Biochemist: The target is a bacterial NIPSNAP domain-containing protein: MFYRKKTYQVKSEFVSTFNKHFNQNLLPTQIKHGSRLVGRWMTNDQDGLVEIFAIWEYDSYGSYVQIEEEVRGDRAHVKRVKDWYDRHGGRDYVISKQLVSVNDEEIYSTVER

The starting antibody Fv is: VH: QVQLQQSGPELVRPGASVKMSCKASGYTSTLVFMHWVKQRPGQALEWIGMIFVAAGIVTLNQKFRGKATLNVDKSSNTAYMQLSSLTSEDSAVYYCARQIGYIDYWGQGTTLTVSS VL: DIQMTQSPASLSASVGETVTITCRASENIETKLTWYQQKQGKSPQLLVYNANKLAEGVPSRFSGSGSGTQFSLKINSLQPEDFGGYFCQHSYGDPYTFGGGTKLEVK

Structure prediction before any mutation:
């Protein structure tokens, strides 16, 4: 098993918009190409920011790499994401002003299953 | 074990509508696609479309727009397909199938017969 | 639409023989090809996904290969339970399409 953790610090006023985008646009494409979502959570608002993070599960590092390539090559997905950015001020605006920080890291299970 | 239990055979008249069901068991996640596939004797299988169960997002084969409608009831773990304005060309076996990254389980099929 | 051309349509073989079934895609589908077995009157069963990955519980005498536009399913040392229908399917884009199938019959 190979696990990834993706963490965002999101402006509180953008949380609802970002969660809707994830649920409707990002998640279906990930599932279609074989990613498994362990879960996605958010914290309470702290000084206008909310932490949102997801844990993803893959069969292997090789599977993770292949799935990421397939997602990047999914033309309908890429267009939907671009159109979404365009409706919300453009990619540069969203990345710099609404999604204040992004971290994507490998994580490891500490519990035997 | 994963199981997809489809509704029983249907005998209907031309011009009617029919609603089929596909009940999932052996897993609880809604992070799956449910596909619908048509099989007529002597012909290749036809993909009708899919629904992302968690969000109810539907993708249809253009050939089936206006013919097929896909829905899901998450509380009962059941997917539905309605076929409208039935003709003899709609007589077939219809399958549901589950996808996470690839289609891994198929239902037993529902036979639809459209006759006058 | 991407067309899947499967061959042969029919194949006769004896128990213990090795057979190969092929699918050709009209466009590059990378490795997004799946093989199914379908016995007469039964639903399809997954054999191989992503061109060469064997599904859980499928005997190791089955193997898939290929990428791009040319794909093969190989069955080594046929067993009595291997006779039936086989077909491929791509999941590269909309619509998904299926090969025309291969009927594997006992000689």
């Amino acid at each position: 098993m190979f696990y990834r953790k993706k963490t965002y610090q999101v402006k509180s006023e953008f949380v609802s918009t970002f969660n809707k985008h994830f649920n409707q646009n990002l998640l279906p494409t990930q599932i279609k190409h074989g990613s498994r979502l362990v879960g996605r959570w958010m914290t309470n608002d702290q000084d206008g920011l909310v932490e949102i993070f997801a844990i993803w599960e893959y069969d292997s590092y090789g599977s993770y790499v292949q799935i990421e390539e397939e997602v990047r090559g999914d033309r309908a997905h890429v267009k939907r994401v671009k159109d979404w950015y365009d409706r919300h001020g453009g990619r540069d605006y969203v990345i710099s002003k609404q999604l204040v920080s992004v971290n994507d890291e490998e994580i490891y299970s500490t519990v035997e299953r | 074990q994963v199981q997809l239990q489809q509704s029983g055979p249907e005998l209907v008249r031309p011009g009617a509508s029919v609603k089929m069901s596909c009940k999932a068991s052996g897993y609880t996640s809604t992070l799956v696609f449910m596909h619908w596939v048509k099989q007529r004797p002597g012909q290749a299988l036809e993909w009708i479309g899919m629904i992302f169960v968690a969000a109810g997002i539907v993708t249809l084969n253009q050939k089936f727009r206006g013919k097929a409608t896909l829905n899901v009831d998450k509380s009962s773990n059941t997917a539905y397909m309605q076929l409208s304005s039935l003709t003899s060309e709609d007589s077939a076996v219809y399958y549901c199938a589950r996808q996470i990254g690839y289609i891994d389980y198929w239902g037993q099929g529902t036979t639809l017969t459209v006759s006058s | 639409d991407i067309q899947m051309t499967q061959s042969p349509a029919s194949l006769s073989a004896s128990v213990g023989e090795t057979v190969t079934i092929t699918c050709r895609a009209s466009e590059n589908i990378e490795t997004k090809l799946t093989w199914y077995q379908q016995k007469q009157g039964k639903s399809p069963q997954l054999l191989v996904y992503n061109a060469n990955k064997l599904a859980e519980g499928v005997p190791s005498r089955f193997s898939g290969s290929g990428s791009g536009t040319q794909f093969s399913l190989k069955i080594n040392s046929l067993q009595p339970e291997d006779f039936g229908g086989y077909f491929c399917q791509h999941s590269y884009g909309d619509p998904y399409t299926f090969g025309g199938g291969t009927k594997l019959e006992v000689k």

Structural biologist: All structures and binding effects here are computed from a model's assessment of the interface, not measured.

Biochemist: Numbering each chain sequentially, what do heavy-chain I100->L and light-chain K32->Y do?

Structural biologist: I100 grazes target I31, K32, G34 and S35, while light-chain K32 forms a salt bridge with target E70. The variant ranks far worse and is dropped. Leucine brushes only I31; tyrosine lies against target H33 and E70, hydrogen-bonding to the latter's backbone. Losing the charge pair may contribute.

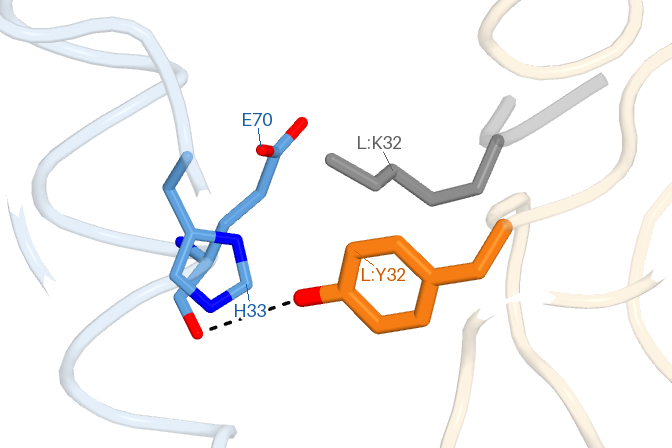
Light-chain K32->Y beside target H33 and E70, with the old side chain gray, the new orange and target residues blue. These views use one predicted model apiece and draw its polar contacts as dashes; some don't hold up in repeat predictions, and the text doesn't count them.

Biochemist: What about heavy-chain Q99->E with light-chain K53->R?

Structural biologist: Q99 hydrogen-bonds to the backbone of target K32; K53 makes no lasting contact. This pair is predicted to improve binding and becomes the best design so far. Glutamate only grazes K32, and arginine stays clear. Attraction between glutamate and that lysine might help, but neither replacement is tested alone.

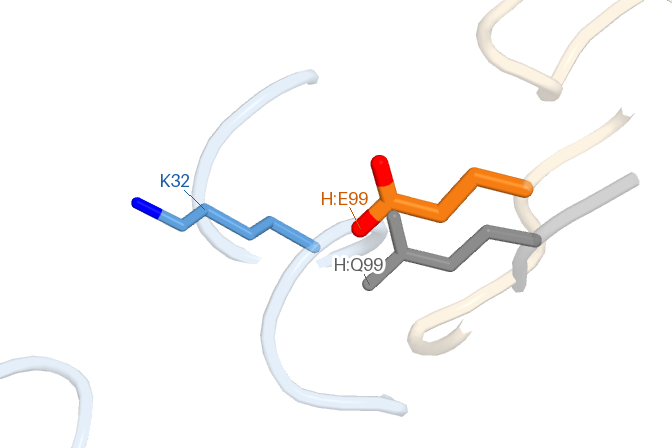
Heavy-chain Q99->E near target K32.

Biochemist: And heavy-chain F52->V with light-chain Y92->E?

Structural biologist: F52 rests on target L27, P28 and I31, while Y92 skims target K32. The replacements are predicted to destabilize the complex greatly and are discarded. No reliable pose emerges, so the new contacts are unknown. Valine may be too small to cover that hydrophobic patch.

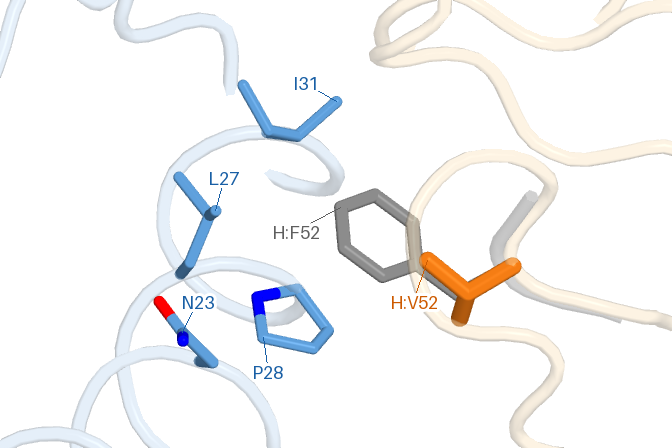
Heavy-chain F52->V, overlaid on the earlier pose, with target N23, L27, P28 and I31.

Biochemist: How does heavy-chain I57->V fare?

Structural biologist: I57, in CDR-H2, leans on target Q24. The replacement is predicted to be advantageous and is kept. Valine retains that contact; perhaps its smaller size fits the helix more comfortably, though the contacts show no difference.

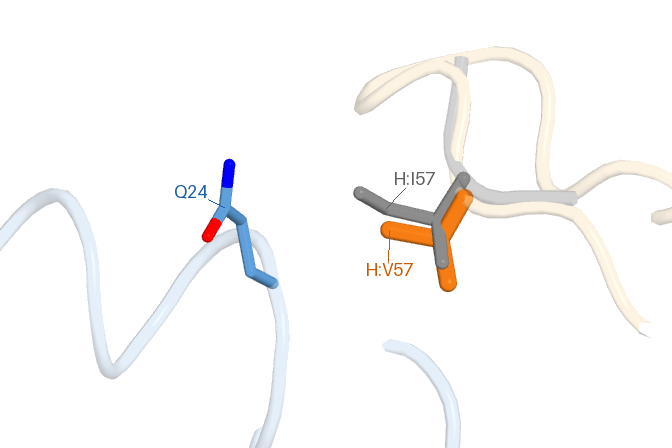
Heavy-chain I57->V beside target Q24.

Biochemist: What of heavy-chain V57->I with light-chain G93->L?

Structural biologist: V57 meets target Q24, and G93 has no regular partner. This ranks worse, so both stay. Isoleucine still meets Q24 and leucine finds no partner, but light-chain K32 loses a hydrogen bond to target H33. Undoing the previous gain probably contributes.

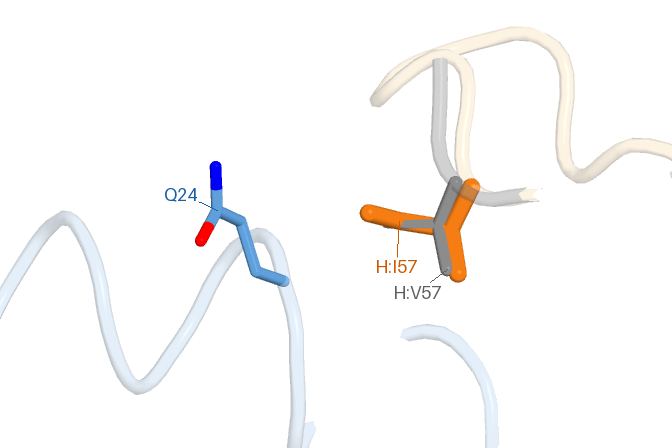
Heavy-chain V57->I beside target Q24.

Biochemist: And heavy-chain G56->E with light-chain E30->N?

Structural biologist: G56 has no steady contact, whereas E30 sits near the likewise negative target E70. Predicted to stabilize the complex, this variant becomes the best design so far. Neither new residue consistently touches the target. Relief of charge repulsion is plausible, although the credit cannot be divided.

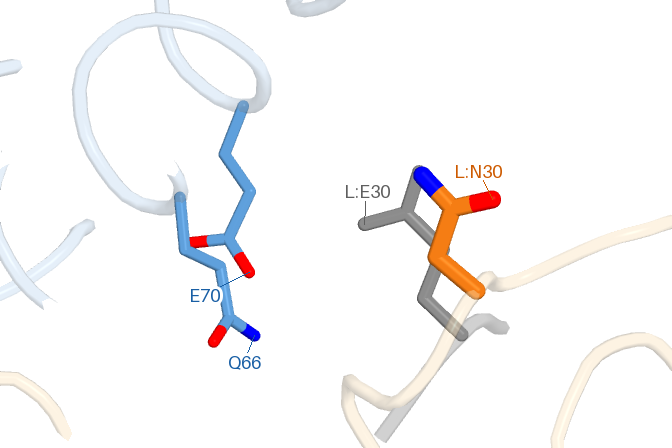
Light-chain E30->N near target Q66 and E70.

Biochemist: What happens with heavy-chain I100->Q and light-chain K32->Y?

Structural biologist: I100 brushes target I31; the lysine hydrogen-bonds to target H33 and pairs with E70. The combination is predicted to impair binding and is set aside. Glutamine makes no lasting contact, while tyrosine hydrogen-bonds to H33 and E70. Those bonds may not repay the lost salt bridge here.

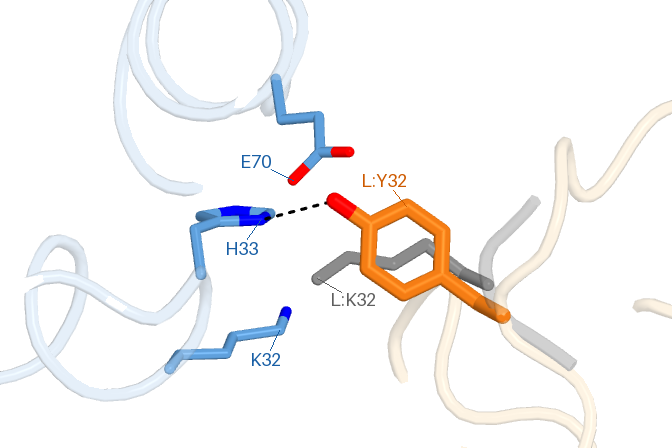
Light-chain K32->Y with target K32, H33 and E70.

Biochemist: Suppose light-chain K32->Y accompanies heavy-chain V32->Y?

Structural biologist: The lysine engages target H33 and E70; V32 has no stable contact. This ranks far worse and is rejected. The light-chain tyrosine retains both neighbors without the salt bridge, and the heavy-chain tyrosine finds none. Backbone hydrogen bonds even appear elsewhere, so the contacts don't explain so large a drop.

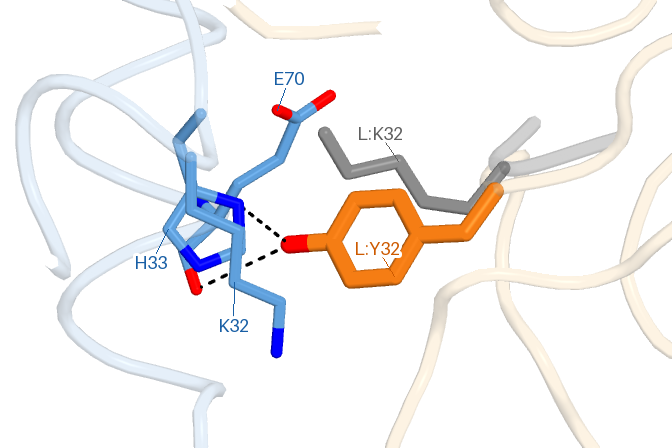
Light-chain K32->Y near target K32, H33 and E70.

Biochemist: And heavy-chain V32->Y and I100->Q together?

Structural biologist: V32 lacks a partner, and I100 just reaches target I31. The pair is predicted to be tolerated, without gain, and isn't kept. Both new residues graze I31, whose backbone now hydrogen-bonds to that of heavy-chain G101. These side chains seem peripheral, casting suspicion on their earlier companion, light-chain K32->Y.

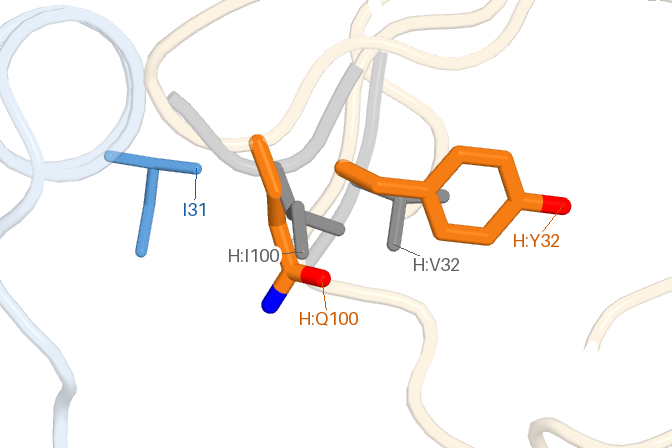
Heavy-chain I100->Q and V32->Y around target I31.

Biochemist: How about light-chain K32->Y with A55->G?

Structural biologist: The lysine holds target H33 and E70, while light-chain A55 has no consistent contact. The variant is predicted to be damaging and is dropped. Tyrosine hydrogen-bonds to H33 and rests against E70; glycine adds no contact. The missing positive charge is again a possible cause.

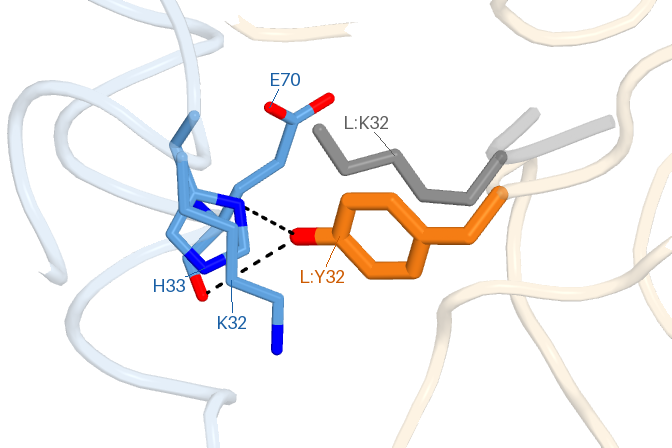
Light-chain K32->Y alongside target K32, H33 and E70.

Biochemist: What do heavy-chain F52->L and light-chain Y92->E give?

Structural biologist: F52 covers target L27, P28 and I31; Y92 brushes target K32 and G73. The replacements are predicted to impair binding severely, and neither is retained. Glutamate makes a backbone hydrogen bond with K32, but leucine misses I31. Heavy-chain L31 also loses target I31, and heavy-chain A55 loses target Q24, suggesting looser packing across the patch.

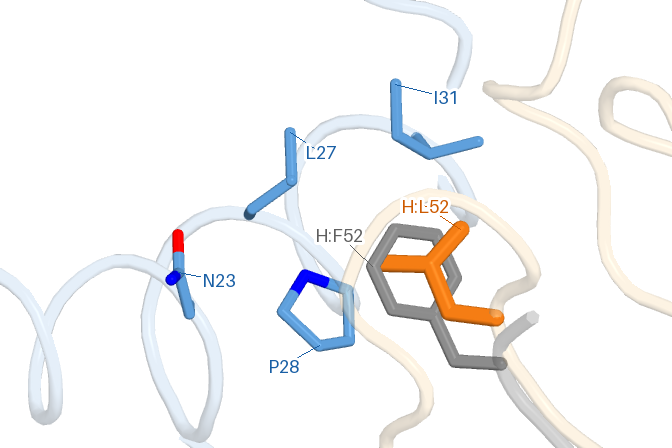
Heavy-chain F52->L with target N23, L27, P28 and I31.

Biochemist: And light-chain K32->Y with Y96->E?

Structural biologist: The lysine contacts target H33 and E70, and Y96 skims target K32. This ranks worse and is discarded. The new tyrosine hydrogen-bonds to H33 and E70. Target K32 gains salt bridges to light-chain E96 and heavy-chain E99, plus packing from heavy-chain M50. Apparently these don't offset what the replacements remove.

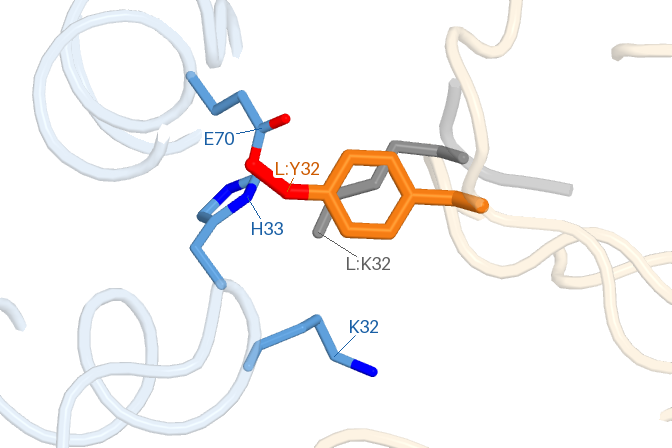
Light-chain K32->Y amid target K32, H33 and E70.

Biochemist: What about heavy-chain L31->F and F33->W?

Structural biologist: In CDR-H1, L31 nestles against target I31 and L37, and F33 against target P28, I31 and K32. The variant ranks about level and isn't adopted. Phenylalanine additionally reaches target L27; tryptophan loses I31 but hydrogen-bonds to P28's backbone. Heavy-chain G101 and light-chain Y96 also gain contacts. There seems to be room for larger rings, without net benefit.

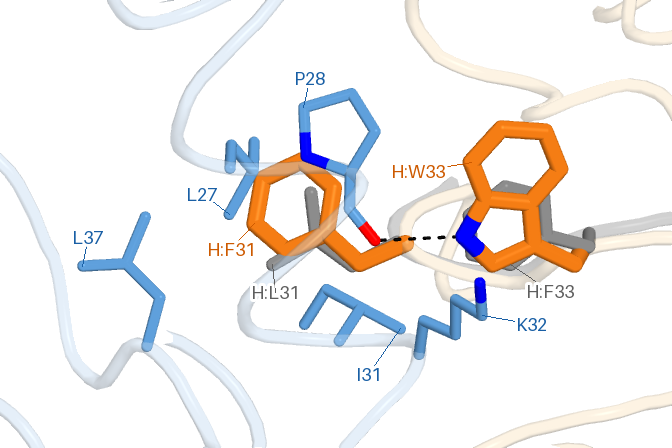
Heavy-chain L31->F and F33->W with target L27, P28, I31, K32 and L37.

Biochemist: And light-chain T31->S with K32->Y?

Structural biologist: T31 hydrogen-bonds to target Q66, and the lysine engages target H33 and E70. This is predicted to be tolerated, leaving the best design so far unchanged. Serine loses Q66, while tyrosine keeps H33 and E70 without the salt bridge. New hydrogen bonds, from light-chain N30 to target E70 and light-chain Y92 to target K32, may compensate.

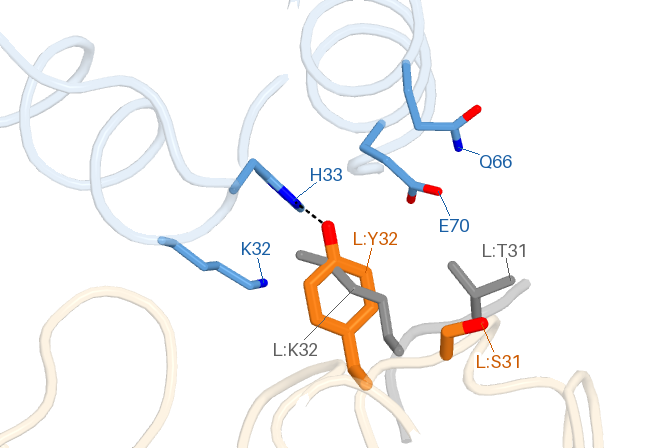
Light-chain T31->S and K32->Y with target K32, H33, Q66 and E70.

Biochemist: How do heavy-chain F52->L and light-chain G93->S fare?

Structural biologist: F52 spans target L27, P28 and I31; G93 lightly touches target K32. The variant ranks far worse and is dropped. Serine keeps that light touch, but leucine again misses I31, and heavy-chain L31 and A55 lose target I31 and Q24, respectively. The repeated pattern suggests that the aromatic ring supports its neighbors' packing.

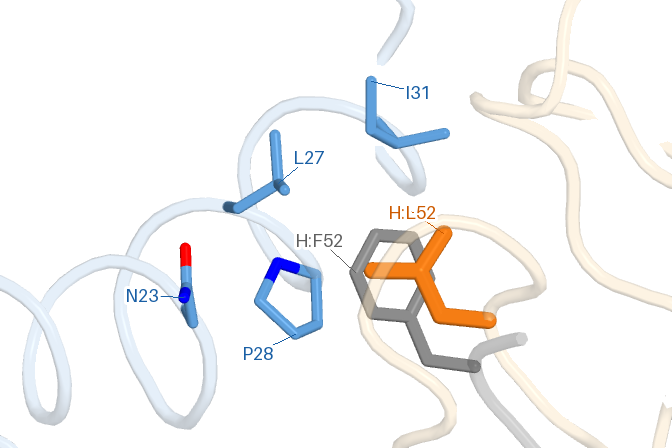
Heavy-chain F52->L beside target N23, L27, P28 and I31.

Biochemist: Which design is best overall?

Structural biologist: The one carrying heavy-chain G56->E, I57->V and Q99->E with light-chain E30->N and K53->R. It ranks far better than the start, with a confidently predicted interface: VH: QVQLQQSGPELVRPGASVKMSCKASGYTSTLVFMHWVKQRPGQALEWIGMIFVAAEVVTLNQKFRGKATLNVDKSSNTAYMQLSSLTSEDSAVYYCAREIGYIDYWGQGTTLTVSS VL: DIQMTQSPASLSASVGETVTITCRASENINTKLTWYQQKQGKSPQLLVYNANRLAEGVPSRFSGSGSGTQFSLKINSLQPEDFGGYFCQHSYGDPYTFGGGTKLEVK

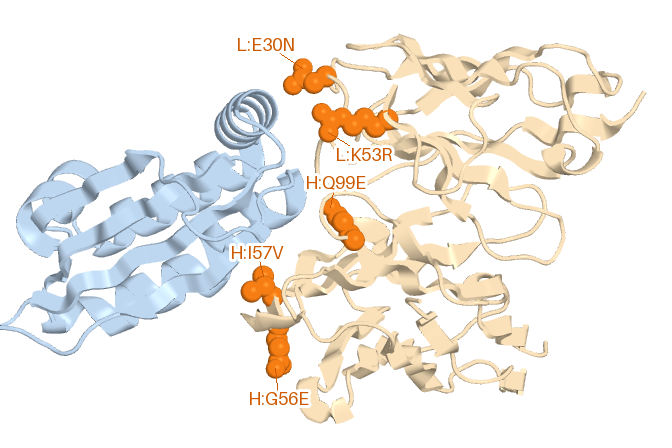
The final complex, with target pale blue, binder pale orange and side chains differing from the start as orange spheres.

Biochemist: What does this target want from a binder?

Structural biologist: The predictions favor hydrophobic side chains at heavy-chain 31, 33 and 52, covering target L27, P28, I31 and L37, with phenylalanine at 52. Compact heavy-chain A55 and V57 fit against target N23 and Q24. On the light chain, polar T31 meets target Q66, and positive K32 engages target H33 and E70.

They argue against shrinking heavy-chain F52 and, more tentatively, against negative charge near target E70. Variants with tyrosine at light-chain 32 usually rank worse and at best draw level, though it always comes with another replacement. Extra contacts alone don't ensure better predicted binding.